Target, the calcitonin gene-related peptide type 1 receptor: MAQAEEEGFNQTELGVTRNKIMTAQYECYQKIMQDPIQQGEGLYCNRTWDGWLCWNDVAAGTESMQYCPDYFQDFDPSEKVTKICDQDGNWFRHPYSNRTWTNYTLCNNSTHEKVKVCSNCELKSALDFKTAQ

Starting nanobody: DVQLVESGGGLVQAGGSLRLSCAASGFTIGFRYMYWGRQAPGKGREWVSGIDQYGTNKYYADSVKGRFTISRDNAKNTLYLQMNNLKPEDTALYYCARALSPDGLEYYWGQGTQVTVSS

The two are predicted to dock like this:
């Protein structure tokens, strides 16, 4: 489906980004559904897809890391993404939203001032879109 | 160079309409939550509207619901805010923002475009 022909670069980049994310999501879904259930002792955070990256099962009390995805030109793929599994075997929840959260803050190469999550602007990204308006 | 550039602001009489644009460069807005916010004189920044990564779900502050419409054109890498039936209390510097995470919990804002609604 053709869009604006003058911006072929933007259409190409959007297509590449879509393919990368869809491939990663598909592979993650395969792992989630097909990999064996963890049988070790102790608490674990369960494997999950966070919207951009797949996270394996991780022992409680662990800060898991992987490289930033290369989906976006403003990401530095040499930097790290982190996701904390707390001592109770639960993925860390952002204090403003109380939803599971992955820390992508090191991936961005921006000079603009960051604005923390607005507690009264609650976002409806993946799971609940009715409370923002 | 990563930029969000807002445009389309100006002076308009109450009851009028404006369409704001937010052109992104140096990154694609695709697969990212995008937002509009505003800051009136002497007030803090407030959230106005948001749109999910696909353009399927749109969100609005109570003060603008029914009057403002957010939209996105991922192929043109541009976010829009159609503002109808403008009121003097809509006078503010309007910013767009891009999400820093897949759940949209953190943002970077643009420089803003001024909207002034005269009574």
């Amino acid at each position: 489906m053709a869009q604006a022909e003058e911006e072929g670069f933007n259409q190409t980049e959007l297509g590449v980004t879509r393919n990368k994310i869809m491939t990663a999501q598909y592979e993650c879904y395969q792992k989630i559904m097909q990999d064996p259930i963890q049988q070790g002792e102790g608490l674990y955070c369960n494997r999950t897809w966070d919207g951009w990256l797949c996270w394996n099962d991780v022992a409680a009390g662990t800060e898991s890391m992987q490289y930033c995805p290369d989906y976006f030109q403003d990401f530095d793929p040499s930097e790290k993404v982190t996701k904390i599994c707390d001592q109770d075997g639960n993925w860390f929840r952002h204090p403003y939203s109380n939803r599971t959260w992955t820390n992508y803050t090191l991936c961005n190469n921006s000079t603009h001032e960051k604005v923390k999550v607005c507690s009264n602007c609650e976002l409806k990204s993946a799971l609940d879109f009715k409370t923002a308006q | 160079d990563v930029q969000l550039v807002e445009s389309g602001g100006g002076l308009v009489q109450a009851g009028g309409s404006l369409r704001l644009s937010c052109a992104a460069s140096g990154f694609t807005i695709g697969f990212r939550y995008m937002y509009w916010g505003r800051q009136a004189p002497g007030k803090g920044r407030e959230w106005v509207s948001g749109i999910d990564q696909y353009g399927t779900n749109k969100y609005y502050a109570d003060s603008v619901k029914g009057r403002f419409t957010i939209s996105r054109d991922n192929a043109k890498n541009t976010l829009y805010l159609q503002m109808n039936n403008l009121k003097p209390e809509d006078t503010a510097l309007y910013y767009c923002a891009r999400a820093l995470s897949p759940d949209g919990l953190e943002y970077y804002w643009g420089q803003g475009t001024q909207v002034t609604v005269s009574s």

The nanobody initially met the receptor at a helix near its N-terminus, the adjoining loops and the C-terminal segment. In the binder's CDR1, Phe31 lay against target Leu14, Arg18 and Ile21. In CDR3, Pro102 nestled among target Asp50, Gly51, Trp52 and Tyr104, while binder Arg32 and Arg98 formed salt bridges with target Asp74.

Numbering runs sequentially along each chain and follows no antibody scheme. Every structure and binding outcome here was computed, and none was measured.

## Design 1: Positions 35 and 54

Binder Tyr35 to Ile and Tyr54 to Phe replaced residues without steady target contacts. Predicted binding was stronger, and this design became the template for further substitutions. In a shifted pose, Phe54 met target Arg18, binder Arg45 reached target Cys121, and binder Asp103 engaged target Trp101 and Thr102. A less polar ring may have suited the arginine's aliphatic stem, though neither substitution was tested alone.

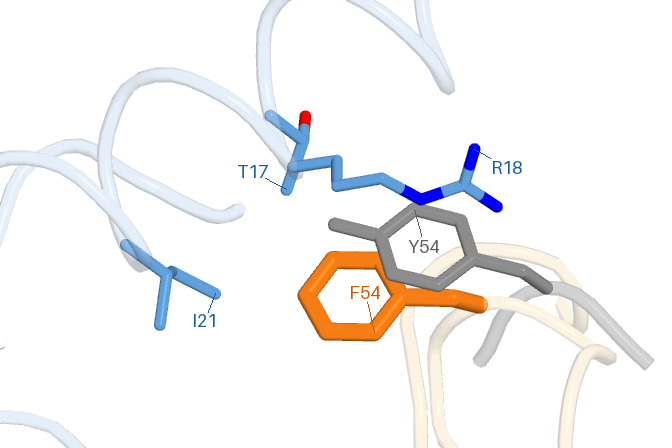
Tyr54 to Phe near target Thr17, Arg18 and Ile21, with the old binder laid onto the new pose, the old side chain gray, the new orange and target residues blue. The close-ups each come from a single predicted structure, whose polar contacts are dashed; the text goes by what most predictions agree on, which may be fewer bonds.

## Design 2: Positions 31 and 102

Next came Phe31 to Tyr and Pro102 to Val. The phenylalanine had touched target Glu13, Leu14, Thr17 and Phe72, and the proline had occupied the patch around target Trp52. The pair was predicted to destabilize the complex severely, and no reliable pose emerged. A partly buried hydroxyl or the loss of proline's rigidity could have been responsible.

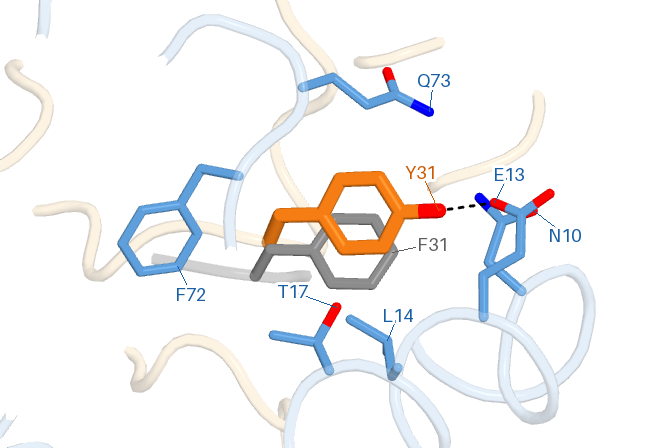
Phe31 to Tyr, with target Glu13, Leu14, Thr17 and Phe72.

## Design 3: Positions 54 and 56

In CDR2, Phe54 to Arg replaced the ring against target Arg18, and Thr56 to Ala changed a residue with no steady contact. This design was predicted to bind worse and could not be placed confidently. Repulsion between the arginines was a plausible cause.

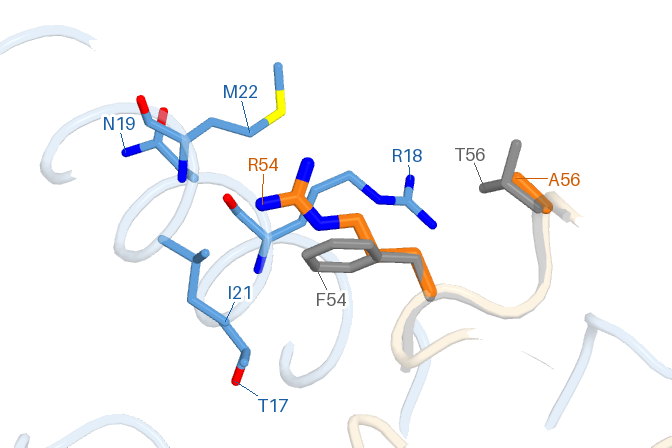
Phe54 to Arg and Thr56 to Ala, laid onto the template's pose near target Arg18, Ile21 and Met22.

## Design 4: Position 106

Glu106 to Thr shortened a CDR3 residue that had hydrogen-bonded to target Thr105. The predicted effect was negative. The threonine bonded to target Trp101 instead, and the pose moved, bringing binder Arg45 near target Lys116. Shorter reach and neighboring positive charges may have outweighed new packing elsewhere.

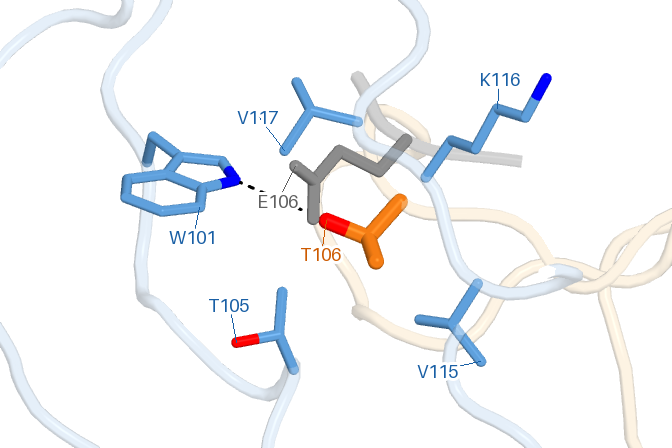
Glu106 to Thr, with target Trp101, Thr105 and Lys116.

## Design 5: Positions 107 and 108

Tyr107 to Phe and Tyr108 to Phe removed neighboring CDR3 hydroxyls. The first tyrosine had grazed target Val115, Lys116 and Lys124, and the second had rested on target Lys114. Predicted binding was weaker, with no dependable pose. At least one hydroxyl may have suited this lysine-rich surface.

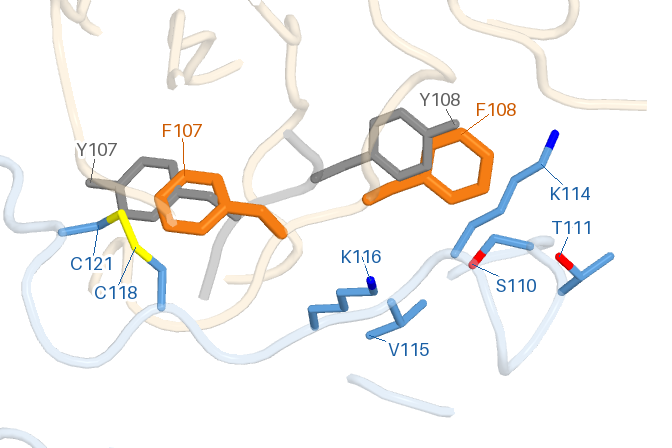
Tyr107 to Phe and Tyr108 to Phe, beside target Lys114, Val115 and Lys116.

## Design 6: Positions 33 and 107

Tyr33 to Ile and Tyr107 to Val replaced binder rings that had only brushed the target, at Leu127 and around Lys116 respectively. Together they were predicted to weaken binding. The pose was uncertain, and such light contacts offered little explanation.

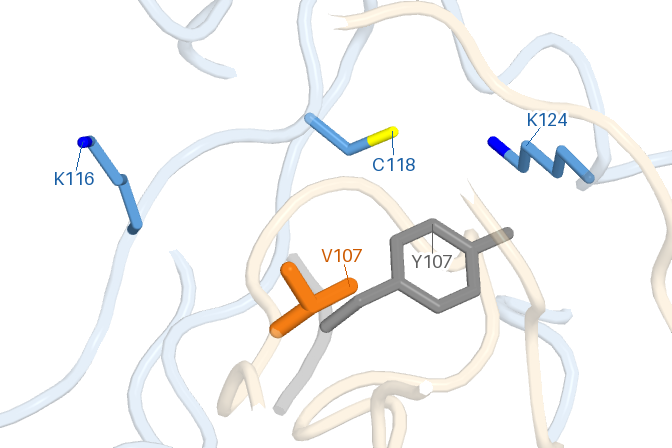
Tyr107 to Val, with target Lys116, Cys118 and Lys124.

## Design 7: Position 105

Leu105 to Ser altered a CDR3 residue lying against target His94 and Trp101. It was predicted to stabilize the complex and entered the template. Serine kept the His94 contact and hydrogen-bonded to target Ser97. As the pose shifted, the backbone of binder Gly104 bonded to target Arg99, and binder Glu106 to target His94, although binder residues 100, 101 and 103 gave up contacts. A small polar side chain probably let the loop settle against these polar partners.

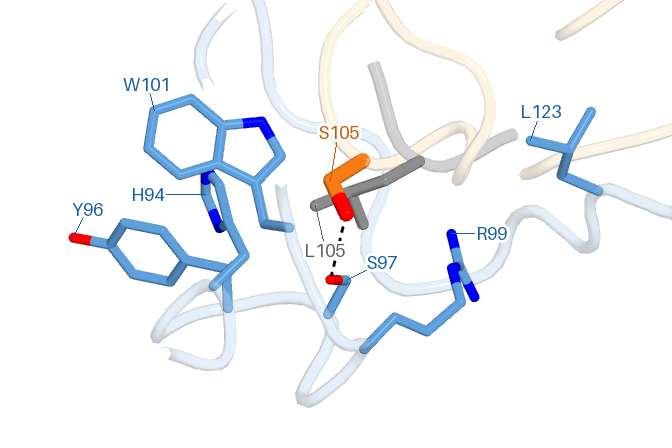
Leu105 to Ser, among target His94, Ser97, Arg99 and Trp101.

## Design 8: Positions 57 and 101

Asn57 to Met changed a binder residue with no steady contact, while Ser101 to Val enlarged one that had skimmed target Trp52, Trp101, Thr102 and Tyr104. The design was predicted to bind worse. Valine packed against target Tyr104, but hydrogen bonds from binder Arg98 to target Asn108 and binder Ser105 to target Ser97 disappeared. The extra bulk may have nudged CDR3 out of position.

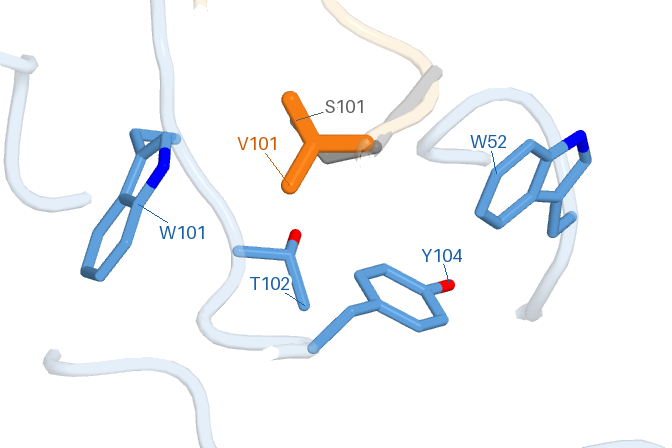
Ser101 to Val, with target Trp52, Trp101, Thr102 and Tyr104.

## Design 9: Positions 35 and 59

Binder Ile35 to Met was paired with Tyr59 to Ile. The isoleucine had lacked a steady partner, and the tyrosine had just reached target Phe129. Predicted binding was much weaker. Neither new residue held a target contact, and the shifted pose separated binder Glu106 from target Trp101. These changes did not explain so large a loss.

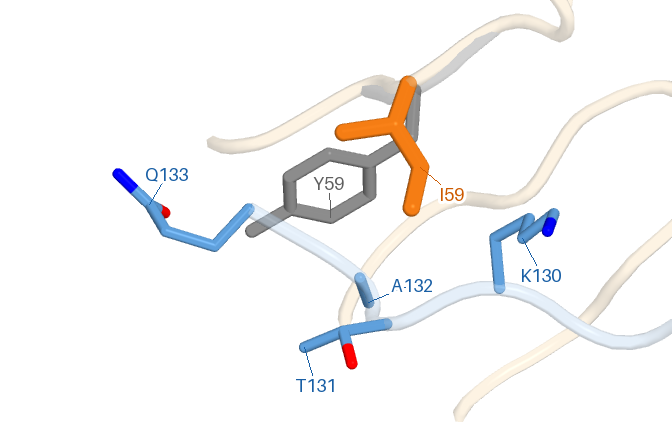
Tyr59 to Ile near target Lys130 through Gln133, with the old binder laid onto the new pose.

## Design 10: Positions 54 and 107

Phe54 to Tyr restored a hydroxyl beside target Arg18, and Tyr107 to Val removed a ring that had grazed target Cys118. Predicted binding was essentially unchanged, so the template was kept. Tyr54 brushed target Ile21 and Met22, while binder Val107 had no steady contact. In the shifted pose, binder Leu100 met target Asn108 and binder Asp103 formed a salt bridge with target Arg99, perhaps offsetting the lost packing.

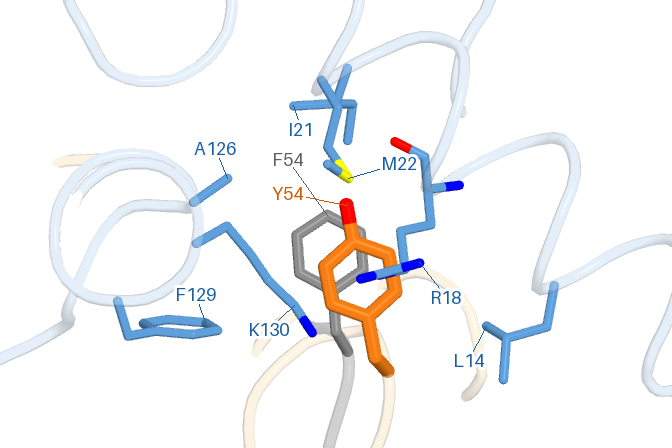
Phe54 to Tyr, with target Arg18, Ile21 and Met22.

## Design 11: Positions 104 and 107

Gly104 to Phe came with Tyr107 to Ile. The glycine's backbone had bonded to target Arg99, and the tyrosine had lightly touched target Cys118. The predicted effect was strongly negative. The pose moved, with both new side chains meeting target Leu123 and the phenylalanine also reaching target Ala126 and Phe129. This packing apparently could not replace the Arg99 bond or glycine's backbone freedom.

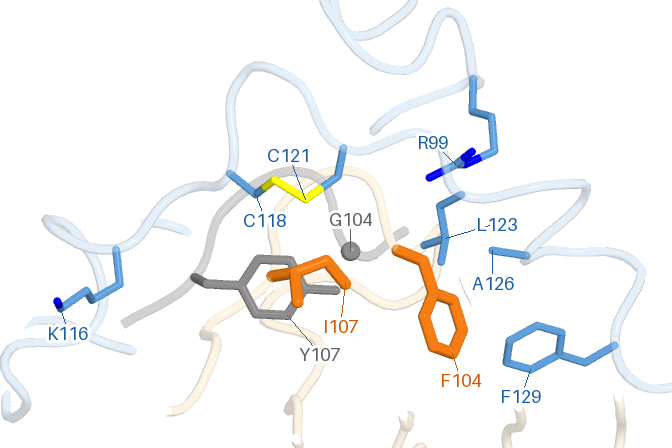
Gly104 to Phe and Tyr107 to Ile, with target Arg99, Cys118, Leu123 and Phe129.

## Design 12: Positions 52 and 53

In CDR2, Asp52 to Glu lengthened a residue without steady contacts, and Gln53 to Met replaced one at the edge of target Trp52. The pair was predicted to strengthen binding, and both were carried forward. Binder Glu52 still had no steady partner, but Met53 lay against target Phe72. With the pose adjusted, binder Phe54 gained target Leu14 and Thr17, and the backbone of binder Leu100 bonded to target Asn108. Broader nonpolar packing was the likely benefit, though the substitutions were not separated.

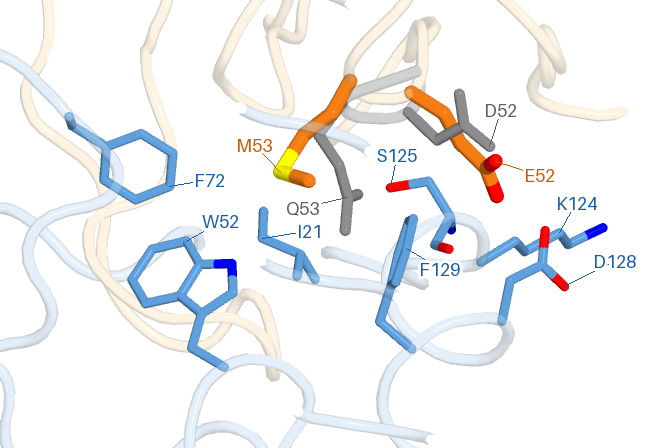
Gln53 to Met and Asp52 to Glu, near target Ile21, Trp52 and Phe72.

## Design 13: Position 101

Ser101 to Met lengthened the CDR3 side chain resting on target Tyr104. It was predicted to destabilize the complex greatly and left no trustworthy pose. Together with the earlier valine, this suggested little spare room here.

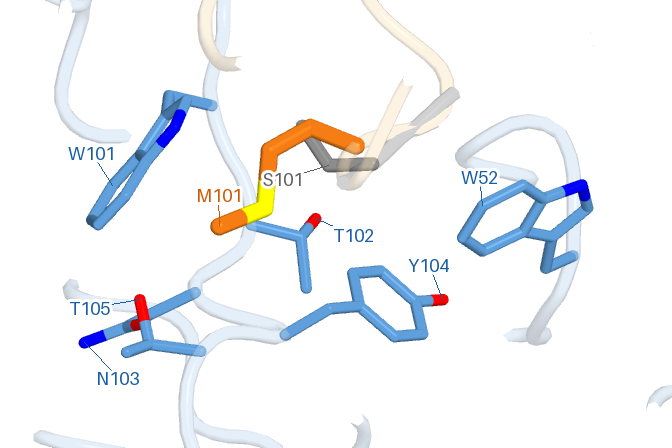
Ser101 to Met, with target Trp52, Trp101 and Tyr104.

## Design 14: Positions 26 and 103

Gly26 to Asp altered a binder residue barely reaching target Asp74, and Asp103 to Ser one lying on target Trp101. Predicted binding was weaker. Ser103 hydrogen-bonded to target Arg99 and Thr100, but binder Gly104 lost its own bond to that arginine. This exchange, or the new negative charge still close to target Asp74, may have been the cost.

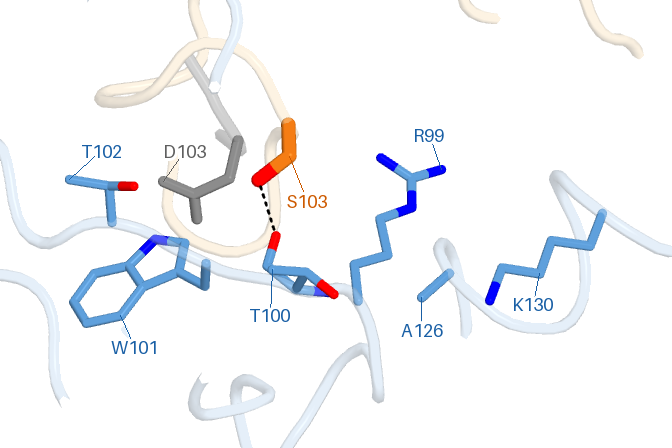
Asp103 to Ser, with target Arg99, Thr100 and Trp101.

## Design 15: Position 105

Ser105 to Arg replaced the binder serine that had touched target His94 and bonded to target Ser97. The design was predicted to bind far worse. Arginine leaned on Ser97 and bonded instead to the backbone of target Cys121, while binder Gly104 lost its bond to target Arg99. Like leucine, it was probably too large for the arrangement serine allowed.

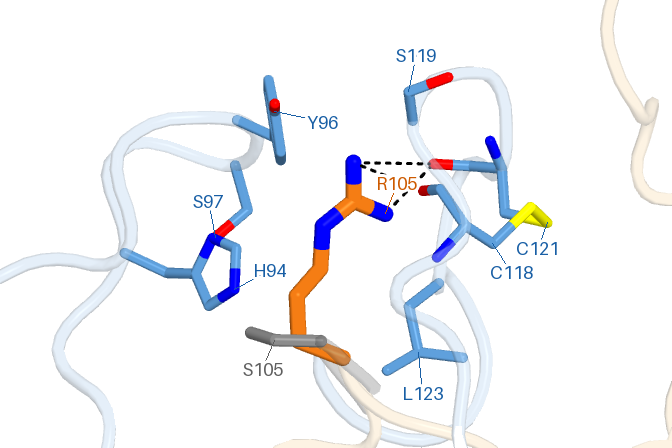
Ser105 to Arg, with target His94, Ser97 and Cys121.

## Design 16: Positions 54 and 102

Binder Phe54 to Tyr was combined with Pro102 to Tyr. The phenylalanine had covered target Leu14, Thr17, Arg18 and Ile21, and the proline target Asp50, Gly51, Trp52 and Tyr104. The predicted effect was negative. In a shifted pose, Tyr54 gained a backbone bond to target Arg18 but left Thr17, and Tyr102 kept only target Gly51 and Trp52. New hydrogen bonds from binder Ser101 apparently did not compensate for the poorer fit, which also parted binder Arg32 from target Phe72 and broke the bond from binder Gly104 to target Arg99.

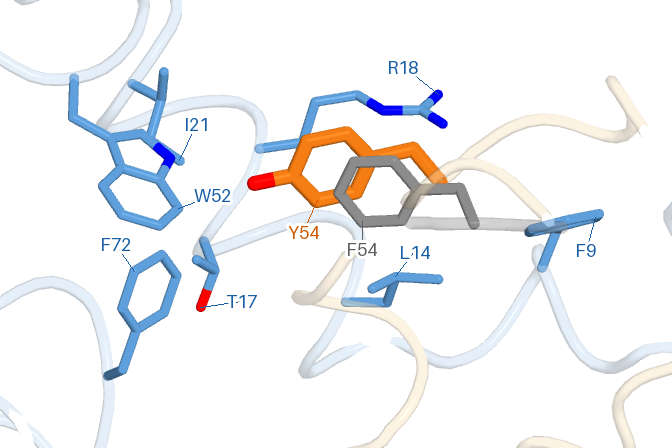
Phe54 to Tyr, with target Leu14, Thr17, Arg18 and Ile21.

## The resulting nanobody

Design 12 was the best overall: DVQLVESGGGLVQAGGSLRLSCAASGFTIGFRYMIWGRQAPGKGREWVSGIEMFGTNKYYADSVKGRFTISRDNAKNTLYLQMNNLKPEDTALYYCARALSPDGSEYYWGQGTQVTVSS

It carried Tyr35 to Ile, Asp52 to Glu, Gln53 to Met, Tyr54 to Phe and Leu105 to Ser. Its predicted binding was far stronger than that of the starting nanobody, with moderate confidence in the modelled interface.

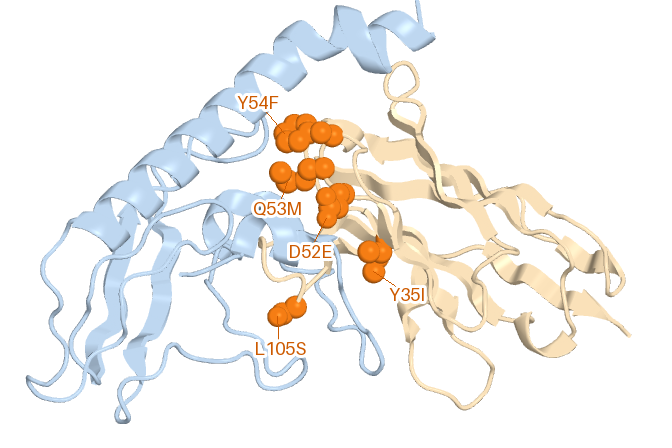
The final complex, with the target pale blue, the binder pale orange and side chains that differ from the start as orange spheres.

The predictions favored nonpolar binder side chains against the target's N-terminal helix and Phe72, supplied by Phe31, Met53 and Phe54. Binder Arg32 and Arg98 paired with target Asp74, although neither was varied. In CDR3, the preference was for a compact loop: a small residue at 101, proline at 102 against target Trp52 and Tyr104, glycine at 104 bonding to target Arg99, serine at 105 bonding to target Ser97, and glutamate at 106 reaching target His94.

Single substitutions argued most clearly against bulk at binder positions 101 and 105 and against threonine at 106. Paired substitutions argued more tentatively against replacing binder Pro102 or Gly104, or placing like charges beside target Arg18 and Asp74. Added contacts often accompanied weaker predicted binding when existing CDR3 hydrogen bonds were lost.